Nanobody swaps against a Chitinophagaceae cupin domain

An arginine sits on a loop near the end of the target chain, its positive charge beside a patch of hydrophobic side chains on the neighbouring strands. The target is a cupin domain-containing protein from Chitinophagaceae, and the binder is a 117-residue nanobody. Structures and outcomes alike are computed, with each effect judged by comparing predicted interfaces, and nothing is measured.

Target sequence: MSNFITLDKLKTKDALEGATVSFFQTDYQTVGYTVMKAGAEVPLHQHPQEAIDIVLEGMLQMTIGESTGILIRGMTSFVPSNVPHTAKAITDCKVITILHPQRKI

Starting nanobody: QVQLAESGGGLVQPGGSLRLSCSASGGNVRFSSMGWYRQAPGKQRELVASITTDDSGDTNYADSVKGRFTISRDNVEKRVYLEMNNLKPEDTAVYYCNADSFLWEYWGQGTQVTVSS

In silico complex, binder last:
Amino acid sequence: MSNFITLDKLKTKDALEGATVSFFQTDYQTVGYTVMKAGAEVPLHQHPQEAIDIVLEGMLQMTIGESTGILIRGMTSFVPSNVPHTAKAITDCKVITILHPQRKI
Amino acid sequence: QVQLAESGGGLVQPGGSLRLSCSASGGNVRFSSMGWYRQAPGKQRELVASITTDDSGDTNYADSVKGRFTISRDNVEKRVYLEMNNLKPEDTAVYYCNADSFLWEYWGQGTQVTVSS
Repeated sequence: MSNFITLDKLKTKDALEGATVSFFQTDYQTVGYTVMKAGAEVPLHQHPQEAIDIVLEGMLQMTIGESTGILIRGMTSFVPSNVPHTAKAITDCKVITILHPQRKI
Repeated sequence: QVQLAESGGGLVQPGGSLRLSCSASGGNVRFSSMGWYRQAPGKQRELVASITTDDSGDTNYADSVKGRFTISRDNVEKRVYLEMNNLKPEDTAVYYCNADSFLWEYWGQGTQVTVSS
């Protein structure tokens, strides 16, 4: 596996209407890359992995537990383990998600 | 919103059988796998069985249920089943339907299974 990875060259999956995901995994983490069209919504979900979301482009609204925030380029969220959360692309968005421990995909 | 609806739980005697069903509705989400977890009082939620949604239909089972439980799914209707045979008191738990969409994970509300005389 290369130590140098270009996110836009990763194989994509159509994960939901208006969004694609791609990812790579290390022994300990899943690194995801989500490209969202404006209006796309990731439905309410939760998982045992904690997550860091980093916005590369666009304006993303996130609700984590009872907190709602707007993230733009360079802003980051932290989602603790098993906390329900959702996301909505206000504009077209590109988002990195780092999950620890790794997802079982 | 994605909704996972479980059915088929209940009270059964040791050695008995139950069939759990879970249907997914809402949201335009593509699942990569579906499955079942369980949580007994005072214990952590644990994987019971999972099945991938691709053509391979690869399955995974907890060691404690191998040979007794069988997972299957209906590719057309986004539905997953758990056939539970030779049930033991240790199988008593709330059983949760789970669905993965690569980076995202969805849960049902759970259905109680109780194995007791």

Numbering runs sequentially along each chain, without an antibody numbering scheme. The arginine is target Arg103, and at the start it forms salt bridges with Asp100 and Glu105 in the binder's CDR3 loop. Between these acids, Ser101 hydrogen-bonds to the backbone of target Ala15, while Phe102, Leu103 and Trp104 cover the patch around target Val21. Binder Tyr106 rests on target Pro43 and His45, and CDR1 runs alongside target Asp14 to Glu17. Each step edits the best design so far and is compared with it.

Step 1, D100E/F102Y, is predicted to boost binding. The longer Glu100 keeps the salt bridge to target Arg103. Tyr102 lies against target Lys13, Val21 and Phe23 as the phenylalanine did, but leaves Ala15. Both swaps preserve the original chemistry, and the contacts do not show which helps. Both carry forward.

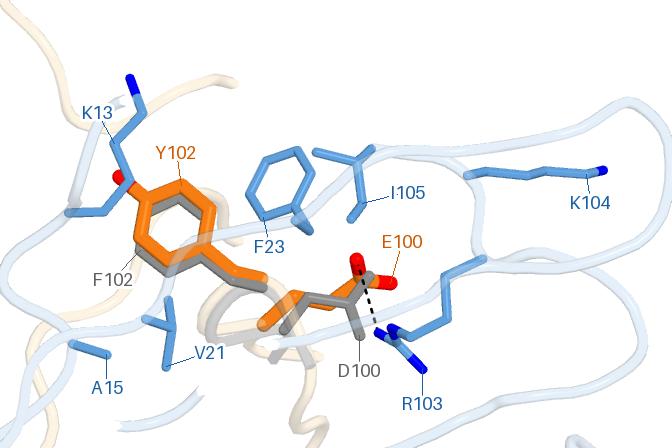
F102Y and D100E near target Lys13, Phe23 and Arg103, with old side chains gray, new ones orange and target residues blue. Here and below, any dashes link polar atoms that lie close in one sampled model; only those that persist from model to model count as bonds in the text.

Step 2, R30H/E105M, brings a predicted gain. In CDR1, His30 gives up the arginine's salt bridge to target Asp14, bonding to its backbone and touching Ala15 and Leu16. Met105 trades a salt bridge with target Arg103 for packing against it, stays on His47 and adds a backbone hydrogen bond with Gln46. Close fit may matter more than charge at these positions. The pair is kept.

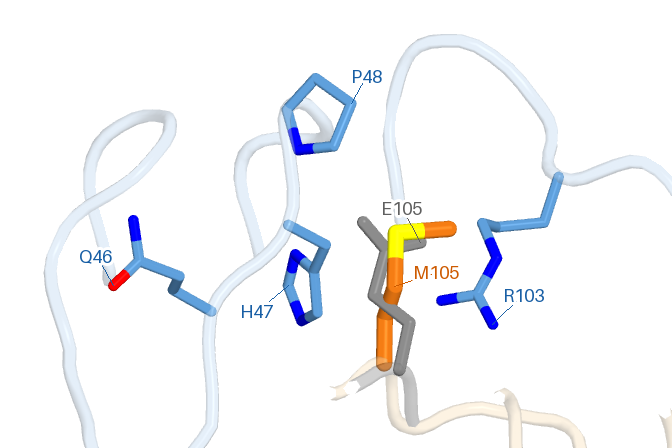
E105M beside target Gln46, His47, Pro48 and Arg103.

Step 3, S101D/L103S, is expected to hurt badly. The model cannot place this binder with confidence, so there are no new contacts to read. The swaps remove a hydroxyl that bonded to target Ala15 and a leucine that covered target Val21 and Gly32. Either could be responsible, and both are dropped.

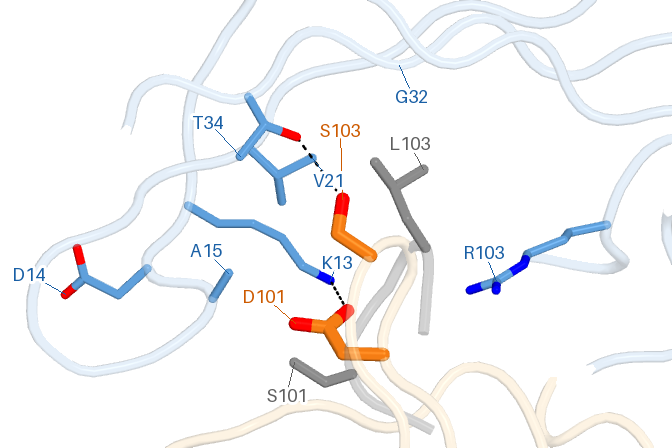
L103S and S101D with target Ala15, Val21, Gly32 and Arg103.

Step 4, L103F, is predicted to diminish binding. The ring keeps the leucine's contacts and also reaches target Phe23, Leu99 and Ile105, while binder Tyr102 loses its hold on Phe23. The bulkier residue may crowd its neighbour, so touching more of the target need not mean fitting it better. Leucine stays.

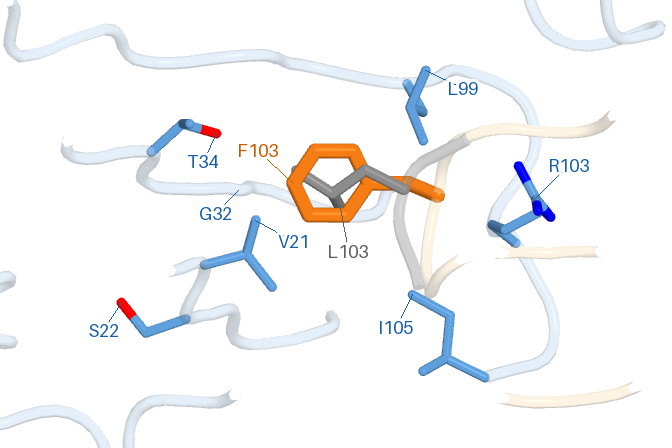
L103F among target Val21, Gly32, Leu99 and Ile105.

Step 5, Y106F, is expected to help. Phe106 lies on target Pro43, Leu44 and His45 just as the tyrosine did, so the contacts offer no explanation. One possibility is that the hydroxyl was partly buried without a steady partner. Phe106 joins the best design so far.

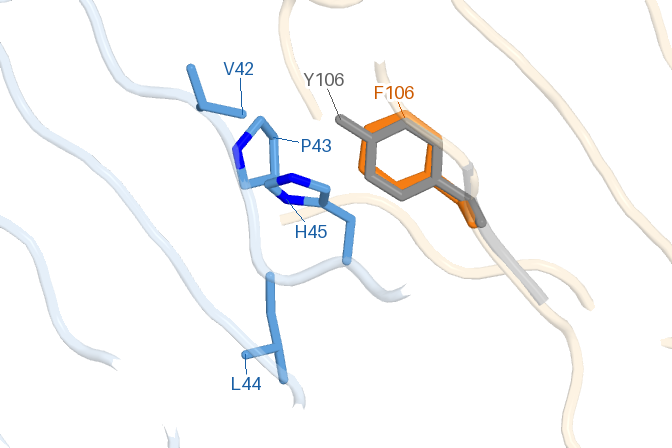
Y106F against target Val42, Pro43, Leu44 and His45.

Step 6, S101I/W104Y, gives a large predicted loss. Ile101 touches target Ala15 and Leu16 but cannot make the serine's hydrogen bond. Tyr104 keeps much of the tryptophan's packing and bonds to target Thr34, though it leaves Ala15. CDR1 also loses hydrogen bonds to target Asp14 and Glu17, suggesting that the disturbance spreads between loops. Neither swap is kept.

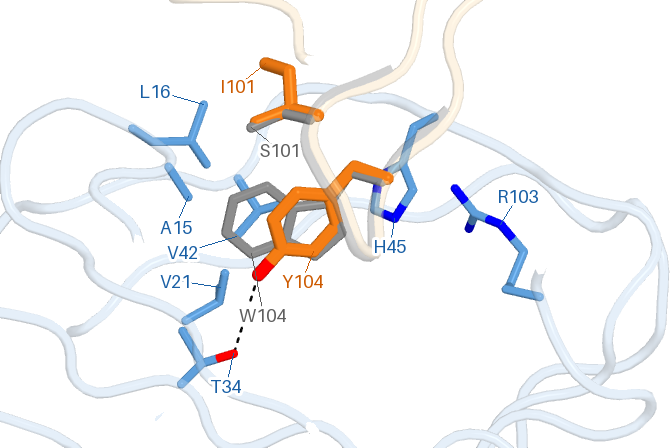
W104Y and S101I with target Ala15, Leu16, Val21, Thr34 and His45.

Step 7, S101A/Y102K, comes out as a predicted loss. Lacking the hydroxyl, Ala101 only grazes target Ala15. Lys102 still meets target Lys13 and Ala15 but no longer covers Val21 or Phe23. A hydrogen bond and aromatic packing go together, so the cost cannot be divided between the swaps, and both are set aside.

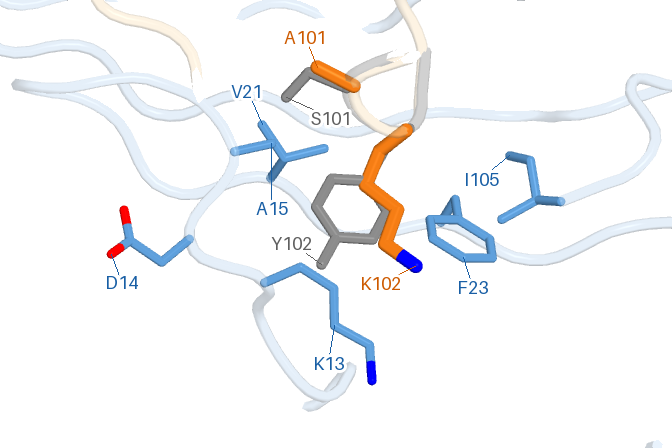
Y102K and S101A near target Lys13, Ala15, Val21 and Phe23.

In step 8, L103G/F106G is predicted to diminish binding sharply. No reliable arrangement of the complex emerges. Glycine leaves nothing to cover target Val21 from one position or Pro43 and His45 from the other, and it probably makes CDR3 floppier too. The variant is discarded.

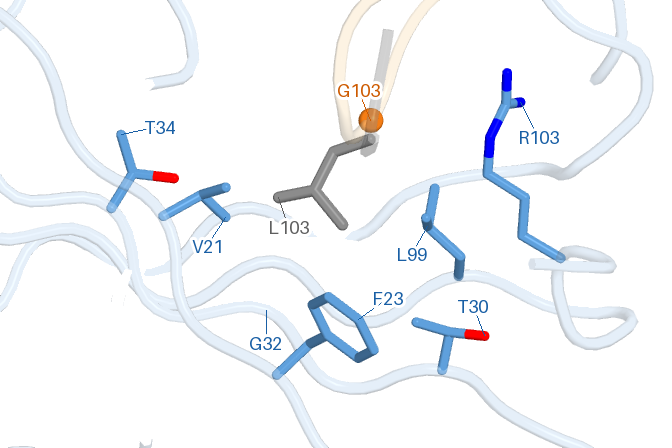
L103G facing target Val21, Gly32, Leu99 and Arg103.

Step 9, Y102I/L103F, is expected to hurt a great deal. Ile102 retains the tyrosine's contacts apart from target Ala15, and Phe103 adds target Leu99 to those of the leucine. These small changes hardly explain the result. Since L103F alone carries a smaller predicted cost, the branched isoleucine is probably a poor substitute for a flat ring, at least beside Phe103. Neither is adopted.

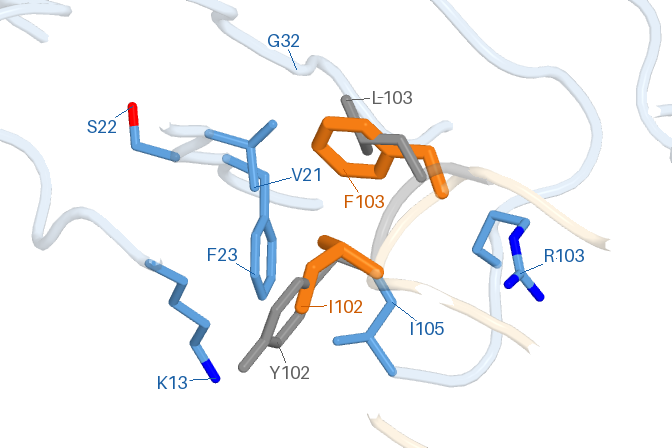
L103F and Y102I with target Lys13, Val21, Phe23 and Gly32.

Step 10, N28D/F106S, produces a steep predicted loss. The binder's placement becomes too uncertain to interpret. Asn28 in CDR1 lay against target Glu17, where an aspartate could be repelled, and serine is too small to replace the ring on target Pro43, Leu44 and His45. Both original residues stay.

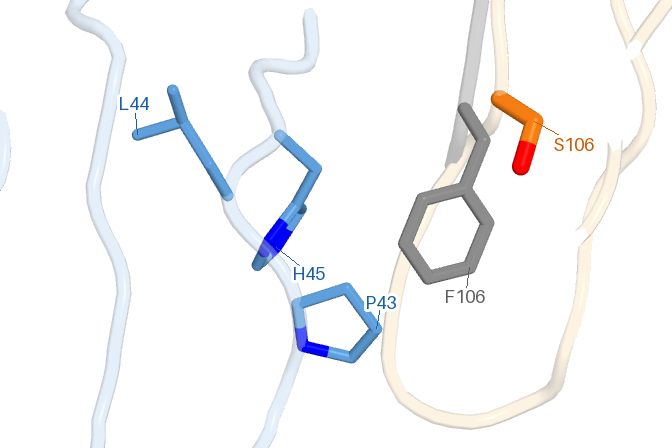
F106S beside target Pro43, Leu44 and His45.

Step 11, S101W/M105Q, is predicted to diminish binding greatly. The model finds no dependable way to seat it. Tryptophan may not fit where the small serine meets target Ala15, and glutamine puts a polar amide where methionine lay on target His47 and Arg103. The effects cannot be separated, and the pair is dropped.

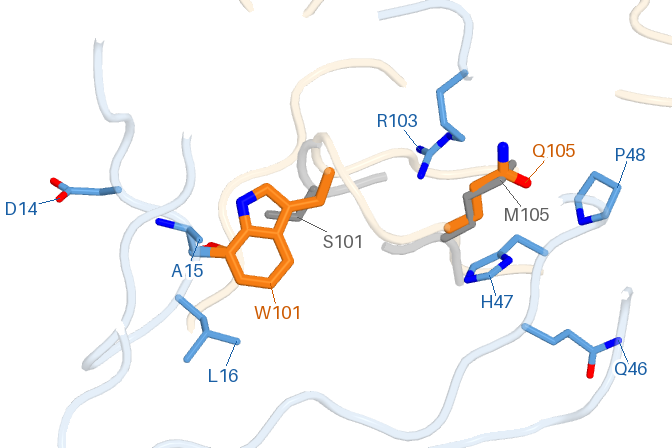
M105Q and S101W with target Ala15, Gln46, His47 and Arg103.

Step 12, H30R/W104L, leaves predicted binding about the same. Arg30 keeps its backbone bond with target Ala15 but packs only on Asp14. Leu104 holds target Val42 and His45, lets go of Ala15, Leu16, Val21 and Thr34, and gains a backbone hydrogen bond to Arg103. Binder Leu103 also reaches target Leu99. These additions may offset the lost packing, so the tryptophan seems replaceable in this combination. The best design so far is unchanged.

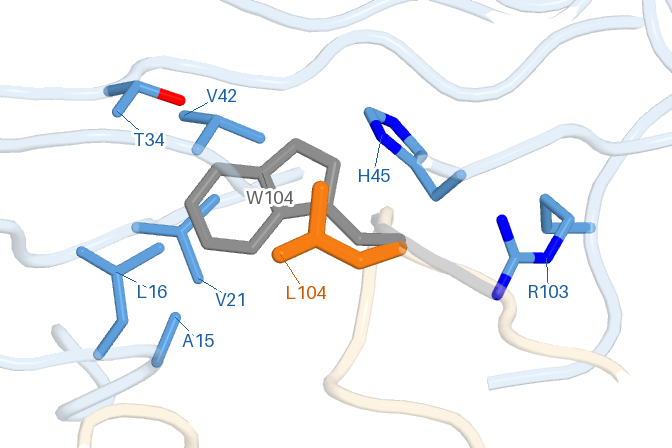
W104L among target Leu16, Val21, Thr34, Val42 and His45.

For step 13, V29F/M105D, the result is a large predicted loss. The complex has no trustworthy structure. Phenylalanine may crowd the spot where Val29 of CDR1 touched target Pro43, while the short, charged aspartate is unlikely to reproduce methionine's packing on target His47 and Arg103. Neither carries forward.

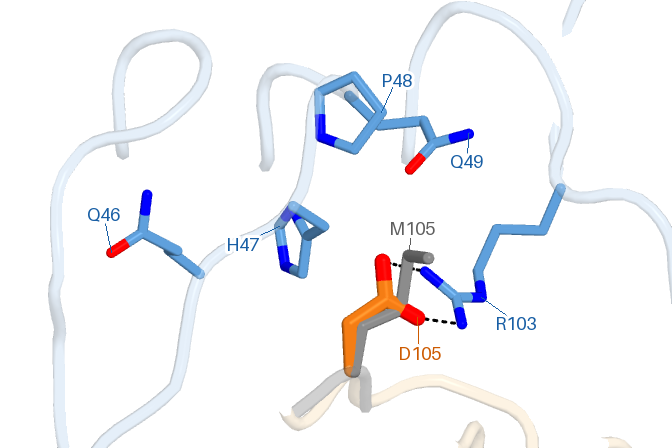
M105D near target Gln46, His47, Pro48 and Arg103.

Step 14, V29S/E100L, is expected to hurt severely. Ser29 leaves target Pro43 and only brushes Ala15 and Leu16, and binder Asn28 loses its backbone bond with target Glu17. Leu100 touches target Arg103 but cannot pair with its charge. A looser CDR1 and the missing salt bridge are both plausible causes. Val29 and Glu100 remain.

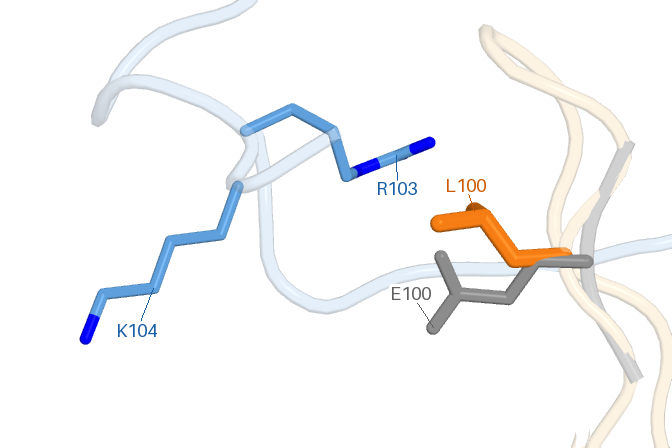
E100L next to target Arg103 and Lys104.

Step 15, S101D alone, is predicted to diminish binding heavily. Asp101 makes a backbone hydrogen bond to target Arg103, but the serine's bond to Ala15 is gone. Binder Tyr102 slips off target Ala15 and Val21 and meets Ile105, and binder His30 loses its bond to target Asp14. The serine probably helps align both loops, a job that a larger, charged group does poorly. This swap alone could account for much of step 3, and it is not kept.

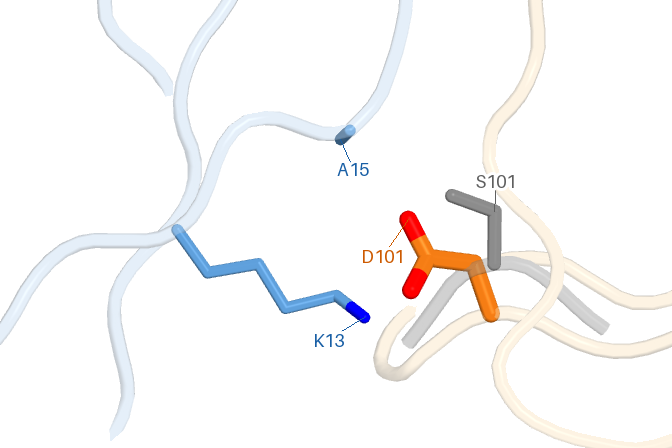
S101D beside target Lys13 and Ala15.

Step 16, L103G/M105T, yields a major predicted loss. Where the binder would sit is left unresolved. Glycine removes the cover over target Val21 and Gly32, and the short, branched threonine probably cannot lie along target His47 and Arg103 as methionine does. Both swaps are abandoned.

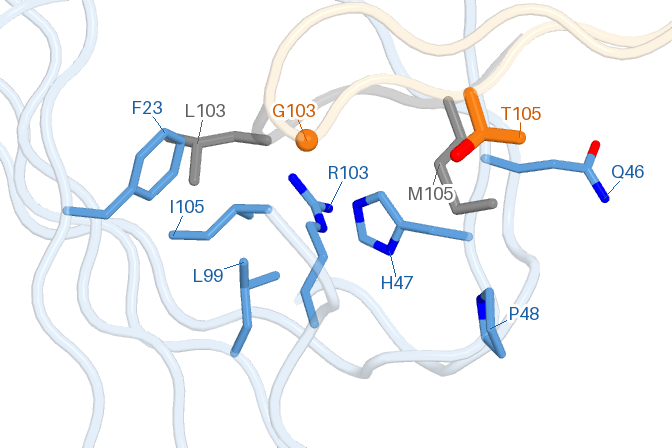
L103G and M105T with target Phe23, His47, Leu99 and Arg103.

Step 17, L103I/F106W, is predicted to boost binding. Ile103 stays on target Val21 and exchanges Gly32 for Leu99. Trp106 keeps a ring on target Pro43 and His45 and hydrogen-bonds to the Leu44 backbone, plausibly through its indole NH. Binder Trp104 gains a backbone bond to target Arg103, although binder Tyr102 leaves target Val21 and binder Met105 loses its bond with target Gln46. Neither swap can be credited alone, and both enter the best design so far.

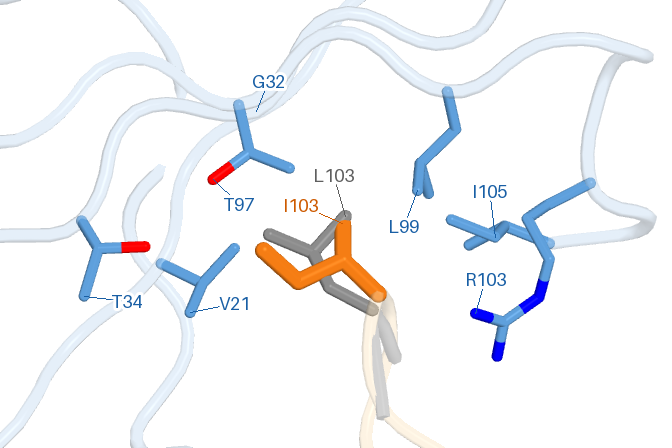
L103I among target Val21, Gly32, Thr97 and Leu99.

Step 18, I103H/W106G, is expected to hurt substantially. The prediction does not settle on a credible complex. Histidine brings a polar ring to the hydrophobic surface of target Val21 and Leu99, and glycine forfeits the tryptophan's packing and its bond to target Leu44. The pair is discarded.

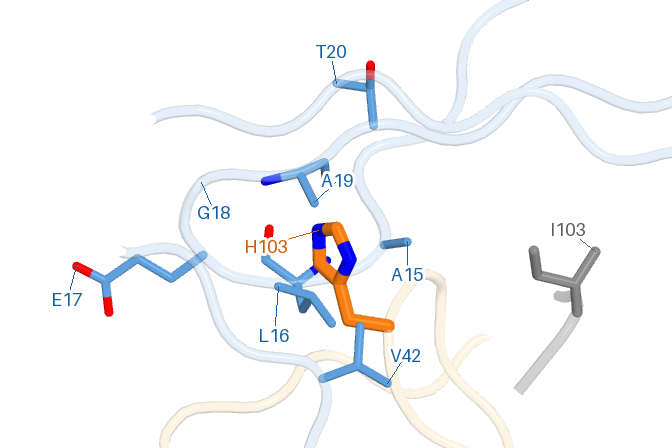
I103H, with the variant laid onto the earlier design's pose, shown with target Ala15, Leu16, Glu17 and Val42.

Step 19, Y102K alone, gives a large predicted loss. Lys102 puts its positive charge close to target Lys13 and gives up the tyrosine's contacts with Ala15 and Phe23. Binder Trp104 also loses its backbone bond to target Arg103. Repulsion and lost ring packing are the likely reasons. The milder predicted loss in step 7 comes with Ala101 and an earlier design, so the cost appears to depend on context. Tyr102 stays.

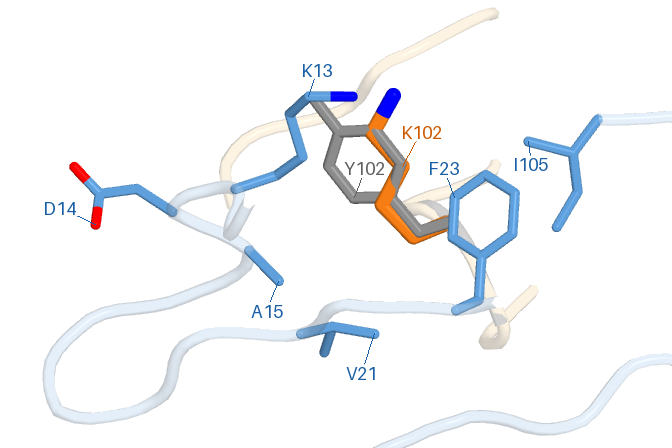
Y102K near target Lys13, Ala15, Val21 and Phe23.

The best design overall is the one from step 17, R30H/D100E/F102Y/L103I/E105M/Y106W relative to the start. It is predicted to bind far better than the starting nanobody, and its interface is modelled with confidence.

Final nanobody: QVQLAESGGGLVQPGGSLRLSCSASGGNVHFSSMGWYRQAPGKQRELVASITTDDSGDTNYADSVKGRFTISRDNVEKRVYLEMNNLKPEDTAVYYCNAESYIWMWWGQGTQVTVSS

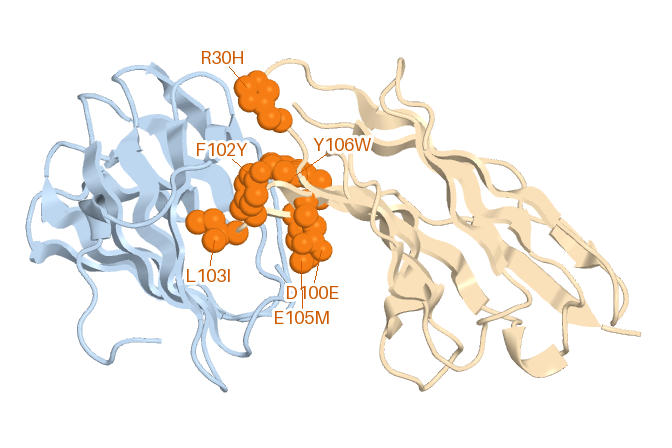
The whole final complex, with the target pale blue, the binder pale orange and the side chains that differ from the start as orange spheres.

For this target, the predictions favor a CDR3 that holds target Arg103 through an acid at binder position 100 and through backbone hydrogen bonds, while covering the hydrophobic surface nearby. They favor a small hydrogen-bonding serine at 101 for target Ala15, an aromatic ring at 102 for target Lys13 and Phe23, and a medium-sized aliphatic residue at 103 for target Val21 and Leu99. Position 104 suits a hydrophobic side chain reaching target Val42 and His45, with tryptophan covering the most surface and leucine tolerated alongside Arg30. Methionine suits 105, against target His47 and Arg103, and phenylalanine or tryptophan suits 106, over target Pro43 and His45. In CDR1, the favored Asn28, Val29 and His30 hold target Glu17, Pro43 and the stretch from Asp14 to Leu16, respectively.

The clearest things to avoid, each a predicted loss on its own, are aspartate at binder position 101, lysine at 102 and phenylalanine at 103. With less certainty, because the swaps come in pairs, the predictions also disfavor other replacements for Ser101, glycine or polar residues at 103, tiny residues at 106, glutamine, threonine or aspartate at 105, loss of the acid at 100, and changes to Asn28 or Val29.